# Substitutions in a minibinder against ribosomal protein bL21

The binder covered a patch of strands and loops on bL21, a protein of the large subunit of the bacterial ribosome. The strands offered valines, leucines, a tyrosine and polar side chains, while the glycine-rich loops mixed exposed backbone with hydrophobic and charged residues.

Target sequence: MYAVIQDRGKQYVVKPGDRLRVDLLPAEAGSEVVFDRVLLTGGDAGIAVGRPVVDGVSVRAKVVAERKEAKIIVFKKKRRKRMRRKQGHRQRMTEVEVVSIG

Starting binder: SLDEMIRRLLRKLYRLIDKLAGSPRFREQVRTARLLAEWVRRELRNGSLSPKERRQAYKDLRSLVRIFRDMVREAEAEEEEEEEEQ

Modelled complex:
């Protein structure tokens, strides 16, 4: 069984056992999170397409860890000076492991 | 072959998605179907689907094509109503 979920504007195809990285969640490692905006489900029970969501279905996942995405270097000009200033910024993400769909 | 049948259904689905691309009513469904179609295409190419998973993908795509065909009809009916209001 698989699902397409929507979380804060992003969409993911997920199956039980998958690990995925989502935008940072206020949740500790080992805790459970639920994704309740399911756009589509498929598998043995057949396909269901949301209009916009599939009612009565959610995706349960376990928080694995906080992760950082690849470093982004931003170059900015300030005032009239062209001086390049390197800024390291890494977006914080939450890695979760999908437990079940249902 | 089953893989060829799946690819044929994917082509049909992409054509239906393209017809719906201008419909604000079905925008999320279009995005979802495009994501799923791309995912299936990658899994087929990489050989990542078991025989059972291939059969399931075929069944799901058949149903999805049928569902999207109905959505295209709804979108076309809406366009006809808008044109008649001129």
């Amino acid at each position: 069984m698989y699902a397409v979920i929507q979380d804060r504007g992003k969409q993911y195809v997920v199956k039980p056992g998958d690990r995925l990285r989502v935008d940072l969640l206020p949740a500790e490692a080992g805790s459970e999170v639920v994704f309740d905006r399911v756009l589509l489900t498929g598998g043995d029970a057949g396909i269901a397409v949301g209009r916009p969501v599939v009612d009565g279905v959610s995706v349960r996942a376990k928080v694995v860890a906080e992760r950082k995405e690849a470093k982004i270097i931003v170059f900015k000009k300030k005032r009239r000076k062209r001086m390049r200033r390197k800024q390291g910024h890494r977006q914080r993400m939450t890695e979760v492991e999908v437990v079940s769909i249902g | 072959s089953l893989d060829e049948m799946i690819r044929r259904l994917l082509r049909k689905l992409y054509r239906l998605i393209d017809k719906l691309a201008g419909s604000p009513r079905f925008r999320e469904q279009v995005r979802t179907a495009r994501l799923l179609a791309e995912w299936v295409r990658r899994e087929l190419r990489n050989g990542s689907l078991s025989p059972k998973e291939r059969r399931q993908a075929y069944k799901d795509l058949r149903s999805l094509v049928r569902i999207f065909r109905d959505m295209v009809r709804e979108a076309e009916a809406e366009e006809e109503e808008e044109e008649e209001e001129q």

The 86-residue binder met this surface with its second and third helices. Each variant carried one substitution in the binder and was compared with the incumbent, the best design so far. All structures and binding effects here were computed, and none was measured.

## 1. Methionine 71 to tyrosine

Met71, on helix 3, only grazed target Val49. With tyrosine there, predicted affinity went up, and the variant became the incumbent. Tyr71 brushed both Val49 and Arg51 of the target. The ring may have covered this loop better, though such light contacts explained little.

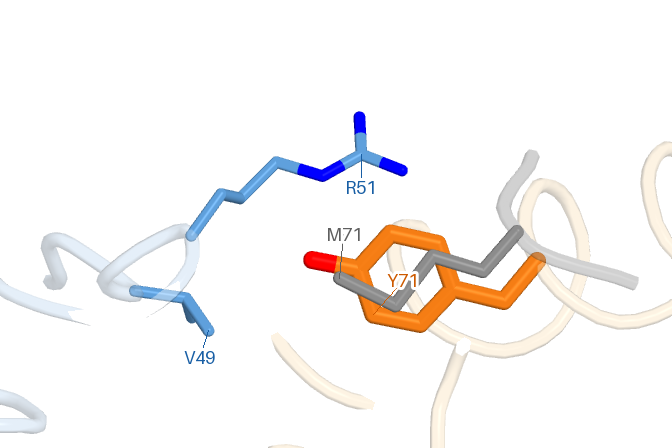
Methionine 71 to tyrosine beside target Val49 and Arg51, with the old side chain in gray, the new one in orange and target residues in blue. Throughout, dashed lines are the polar contacts of just the one model drawn; the text counts only contacts that most of the models share.

## 2. Lysine 52 to arginine

Lys52, on helix 3, made glancing contact with target Asp44. The change to arginine left the modelled interaction undisturbed, and the incumbent stayed. Arg52 formed a salt bridge with Asp44, but binder Trp39 lost its packing against target Lys15, which may have offset the gain.

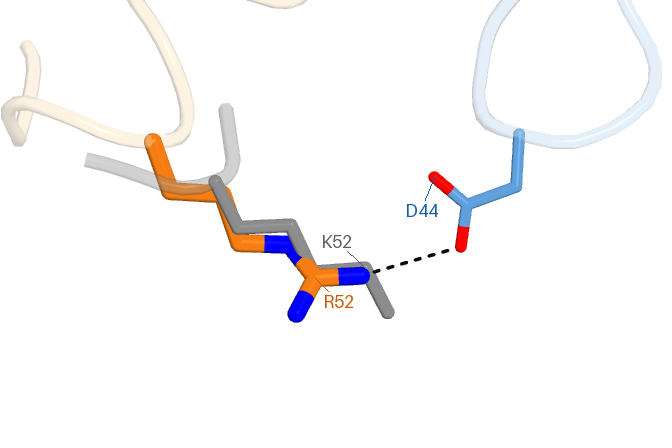
Lysine 52 to arginine, with target Asp44.

## 3. Aspartate 60 to leucine

Asp60, on helix 3, hydrogen-bonded to target Tyr2 and the backbone of Gly43. Leucine against the incumbent gave the incumbent a large advantage in predicted binding. The variant could not be placed reliably on the target. Leucine cannot make either hydrogen bond, so it probably left those polar groups without a partner.

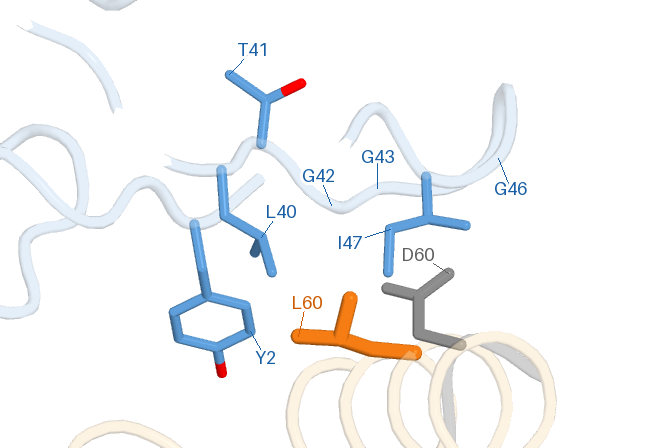
Aspartate 60 to leucine, with target residues including Tyr2, Gly43 and Ile47.

## 4. Arginine 31 to glutamine

Arg31, on helix 2, lay against target Gln11. Predicted affinity was flat with glutamine, which was not kept. Gln31 found no lasting contact. Elsewhere, binder Glu28 gained a salt bridge with target Arg37, while binder Trp39 lost contact with target Lys15. The arginine's packing seemed dispensable, or was compensated.

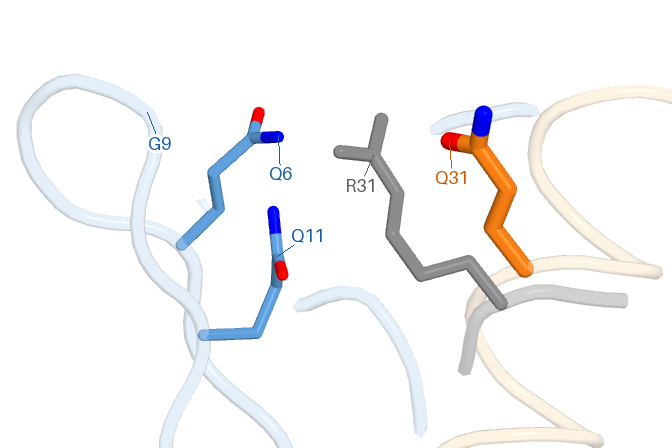
Arginine 31 to glutamine, with target Gln6, Gly9 and Gln11.

## 5. Leucine 64 to lysine

Leu64, on helix 3, rested on target Ile47. Lysine severely undermined the predicted interaction and was dropped. No dependable bound arrangement emerged. The likely cause was a charge pushed against a hydrophobic patch, where it would shed water without gaining a partner.

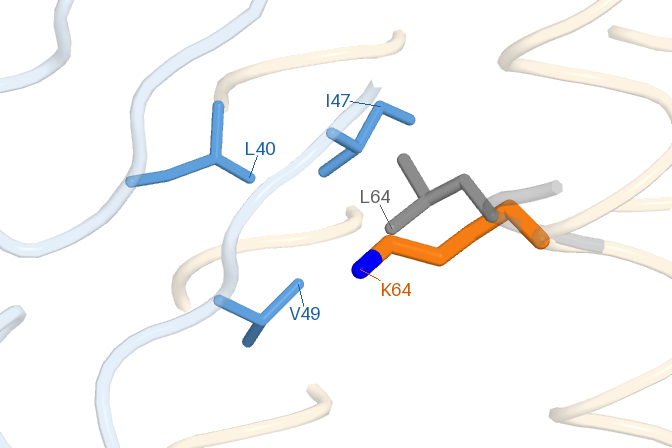
Leucine 64 to lysine, with target Leu40, Ile47 and Val49.

## 6. Serine 63 to leucine

Ser63, on helix 3, sat at the edge of contact with target Ile47. Compared with the leucine variant, the incumbent had the advantage in predicted binding and stayed. Leu63 did pack against Ile47, so the contacts did not explain the loss. Extra bulk may have crowded the loop.

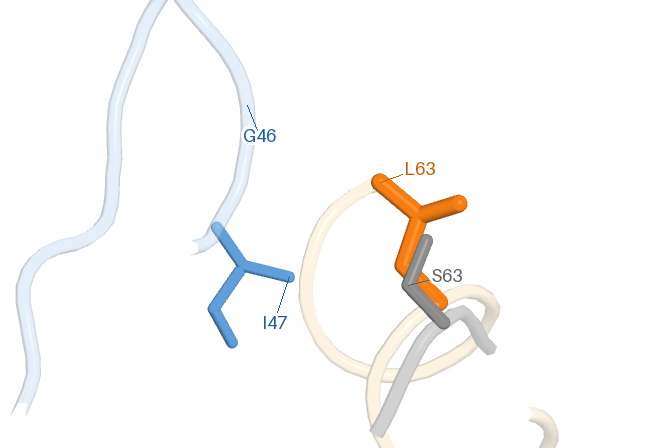
Serine 63 to leucine, with target Gly46 and Ile47.

## 7. Tryptophan 39 to valine

Trp39, on helix 2, lay across target Val13 and Lys15. With valine, predicted affinity went down, and the substitution was discarded. Val39 reached only Val13, and binder Asp60 lost its hydrogen bond to the target Gly43 backbone. The broad ring apparently covered surface that a small side chain could not.

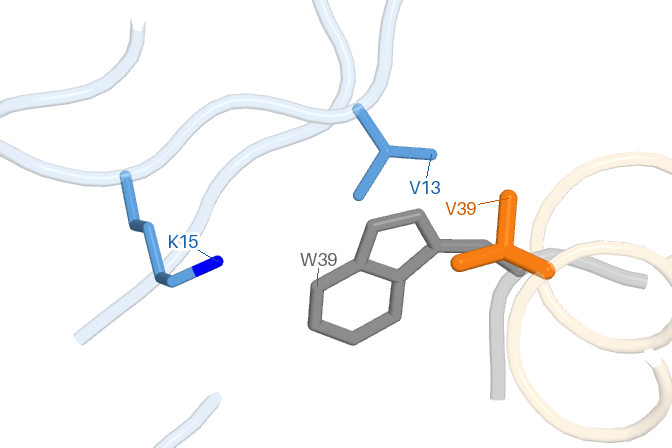
Tryptophan 39 to valine, with target Val13 and Lys15.

## 8. Glutamine 56 to threonine

Gln56, on helix 3, packed against target Gly43 and hydrogen-bonded to its backbone. Threonine reinforced the modelled interaction and was carried forward. Thr56 kept the packing without the hydrogen bond. Binder Lys52 gained a salt bridge with target Asp44, binder Lys59 a hydrogen bond to that residue's backbone, and binder Glu28 contact with target Pro52. The shorter side chain perhaps let the helix settle closer to the loop.

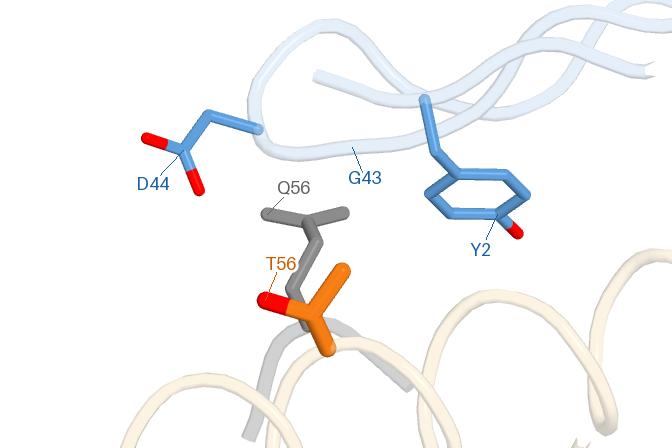
Glutamine 56 to threonine, with target Tyr2, Gly43 and Asp44.

## 9. Alanine 57 to leucine

Ala57, on helix 3, had no persistent contact with the target. Leucine against the incumbent gave the variant the advantage in predicted binding, and it took over. Leu57 packed against target Tyr2. Covering that ring probably outweighed the loss of the hydrogen bond between binder Lys59 and the target Asp44 backbone.

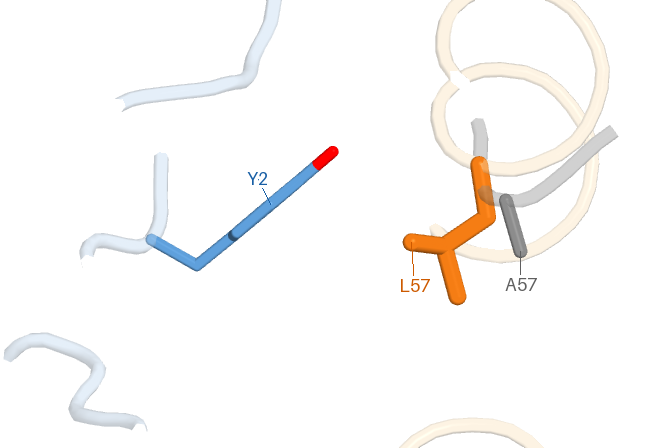
Alanine 57 to leucine, with target Tyr2.

## 10. Lysine 52 to arginine, revisited

In this incumbent, Lys52 already formed a salt bridge with target Asp44. Predicted affinity was flat with arginine, so lysine remained. Arg52 made the same bridge, suggesting that either positive side chain served.

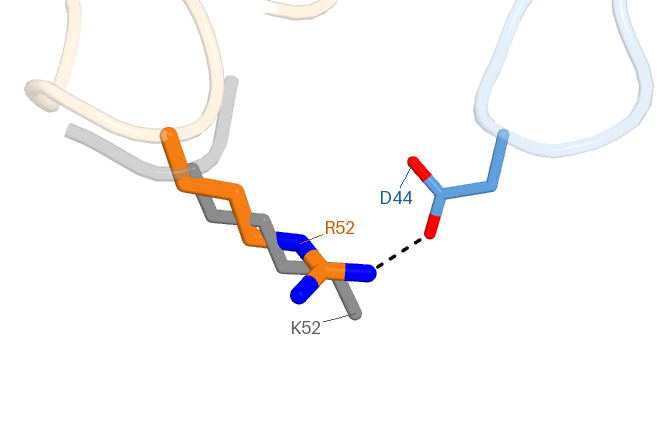
Lysine 52 to arginine in the updated binder, with target Asp44.

## 11. Glutamate 76 to arginine

Glu76, on helix 3, held no steady contact with the target. Reversing its charge left the predicted interaction undisturbed, and the change was set aside. Arg76 also stayed clear of the target, presumably too distant to matter.

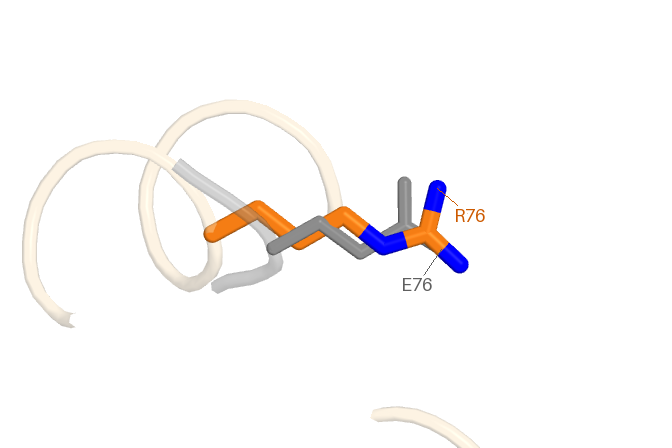
Glutamate 76 to arginine, with no target residue near enough to draw.

## 12. Tryptophan 39 to glutamine

Trp39 still spanned target Val13 and Lys15. Against the glutamine variant, the incumbent held a large advantage in predicted binding and stayed. Like valine, Gln39 touched only Val13. Binder Arg25 no longer sat near the like-charged target Arg51, but any relief was insufficient. Both replacements suggested a need for a large hydrophobic surface, with glutamine's polarity perhaps adding to the cost.

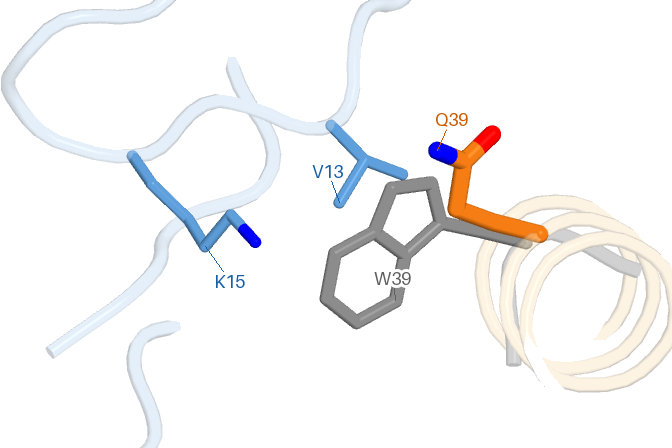
Tryptophan 39 to glutamine, with target Val13 and Lys15.

## 13. Aspartate 60 to asparagine

Asp60 hydrogen-bonded to target Tyr2 and the Gly43 backbone, and now also packed against Ile47. Predicted affinity held level with asparagine, and aspartate was retained. Asn60 preserved all these contacts. Binder Glu43 replaced Glu53 as the salt-bridge partner of target Lys15, and binder Trp39 reached target Tyr2. Taken with the leucine result, this suggested that hydrogen bonding mattered more than charge.

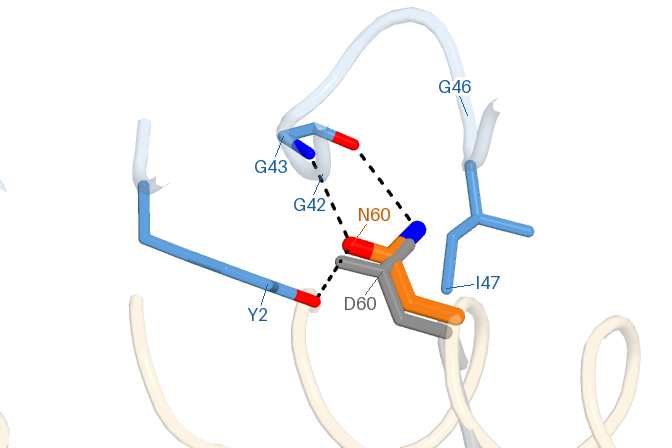
Aspartate 60 to asparagine, with target residues including Tyr2, Gly43 and Ile47.

## 14. Glutamate 4 to alanine

Glu4, on helix 1, made no regular contact with the target. Alanine left the computed interaction much as it was and was not adopted. Ala4 made no lasting contact either, as expected away from the interface.

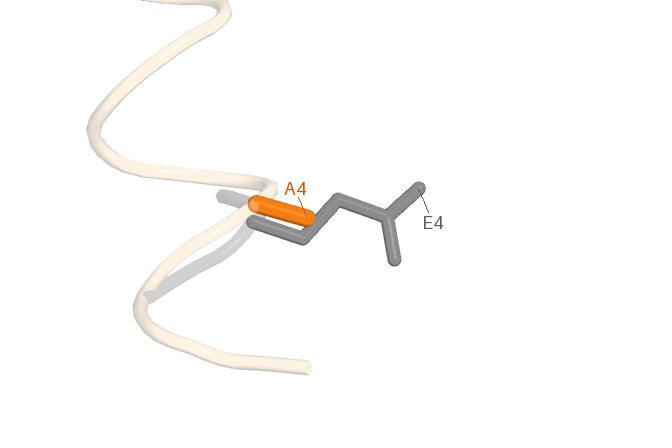
Glutamate 4 to alanine, with no target residue within drawing range.

## 15. Glutamine 29 to histidine

Gln29, on helix 2, hydrogen-bonded to the backbone of target Gly50. Histidine against the incumbent was a tie in predicted binding, so glutamine stayed. His29 kept the bond, which either side chain could evidently supply. Binder Trp39 gained contact with target Tyr2, while binder Glu53 lost its salt bridge with target Lys15.

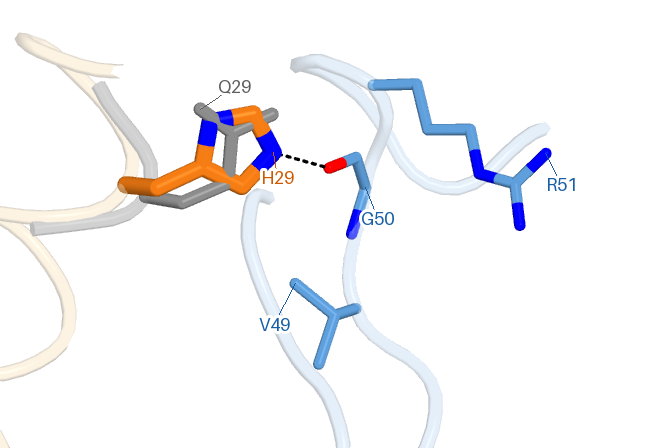
Glutamine 29 to histidine, with target Val49, Gly50 and Arg51.

## 16. Leucine 35 to threonine

Leu35, on helix 2, packed against target Gln11, Tyr12 and Val13. Predicted affinity rose with threonine, and this variant became the incumbent. Thr35 packed against target Val4 and Gln11 and hydrogen-bonded to the latter. With both a methyl and a hydroxyl group, threonine probably suited this partly polar strand surface better.

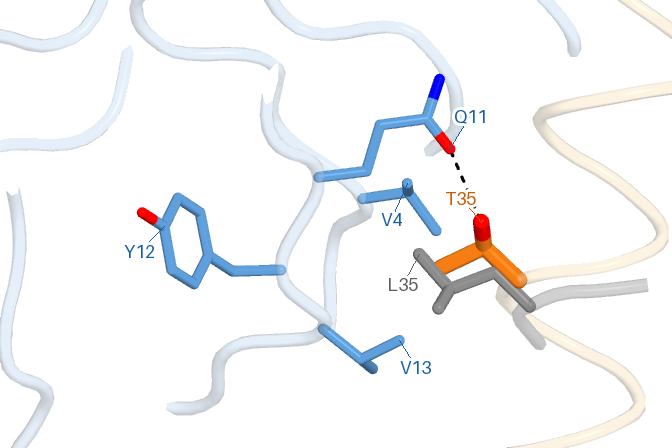
Leucine 35 to threonine, with target Val4, Gln11, Tyr12 and Val13.

## 17. Glutamate 28 to glutamine

Glu28, on helix 2, leaned on target Pro52. Glutamine left the modelled interaction essentially unchanged and was not carried forward. Gln28 kept that contact, added packing against target Leu39 and hydrogen-bonded to target Gln6. Why the additions brought no benefit was unclear.

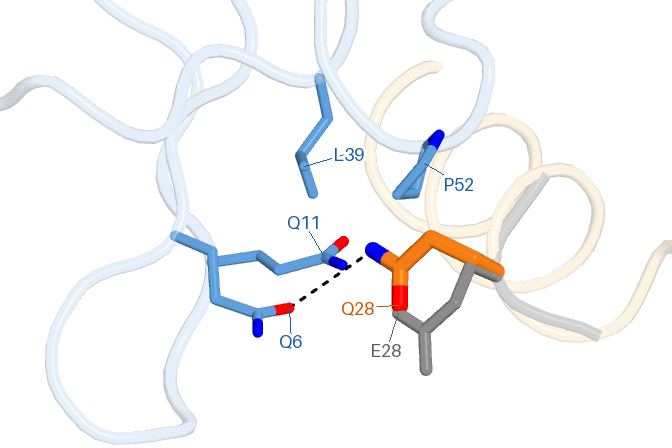
Glutamate 28 to glutamine, with target Gln6, Gln11, Leu39 and Pro52.

## 18. Lysine 59 to arginine

Lys59, on helix 3, only skimmed target Asp44. Arginine tied with the incumbent in predicted binding, and lysine was kept. Arg59 was just as marginal, so the swap probably changed little at the interface.

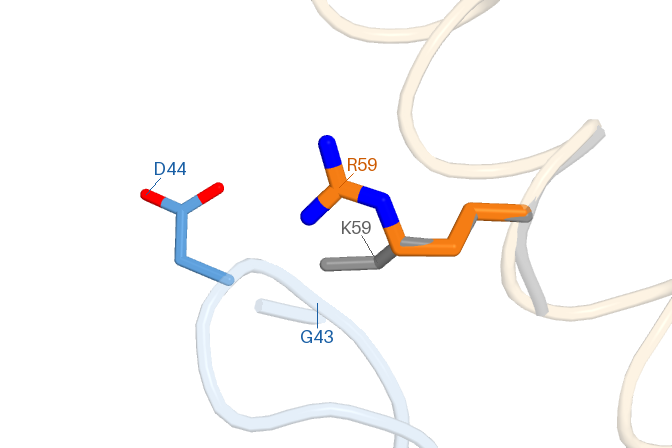
Lysine 59 to arginine, with target Gly43 and Asp44.

## What this target wants from a binder

The best design combined methionine 71 to tyrosine, glutamine 56 to threonine, alanine 57 to leucine and leucine 35 to threonine. It was predicted to bind far better than the starting design, with a confidently modelled interface.

Final binder: SLDEMIRRLLRKLYRLIDKLAGSPRFREQVRTARTLAEWVRRELRNGSLSPKERRTLYKDLRSLVRIFRDYVREAEAEEEEEEEEQ

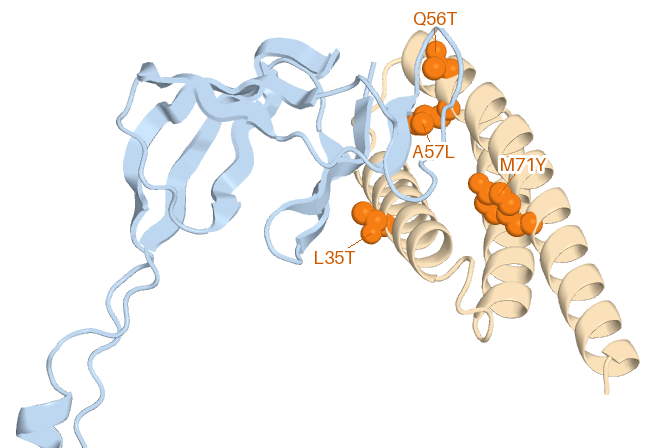
The final complex, with the target in pale blue, the binder in pale orange and side chains that differ from the start as orange spheres.

On binder helix 2, the predictions favored a large aromatic at 39 across target Val13 and Lys15, and threonine at 35 against target Val4 and Gln11. Glutamine or histidine at 29 served the target Gly50 backbone. Binder Thr32 and Leu36 packed around target Leu40 but were never varied.

On helix 3, they favored aspartate or asparagine at 60 to hydrogen-bond with target Tyr2 and Gly43, and leucines at 57 and 64 to cover target Tyr2 and Ile47. Compact threonine suited 56, either positive residue at 52 paired with target Asp44, and tyrosine helped at the peripheral position 71.

The predictions argued most strongly against leucine in the polar site at 60, a charge at 64 and glutamine at 39. Valine at 39 and added bulk at 63 were also disfavored. Extra contacts alone did not ensure better predicted binding, and the gains generally came where a side chain's size and polarity appeared to match the surface beneath it.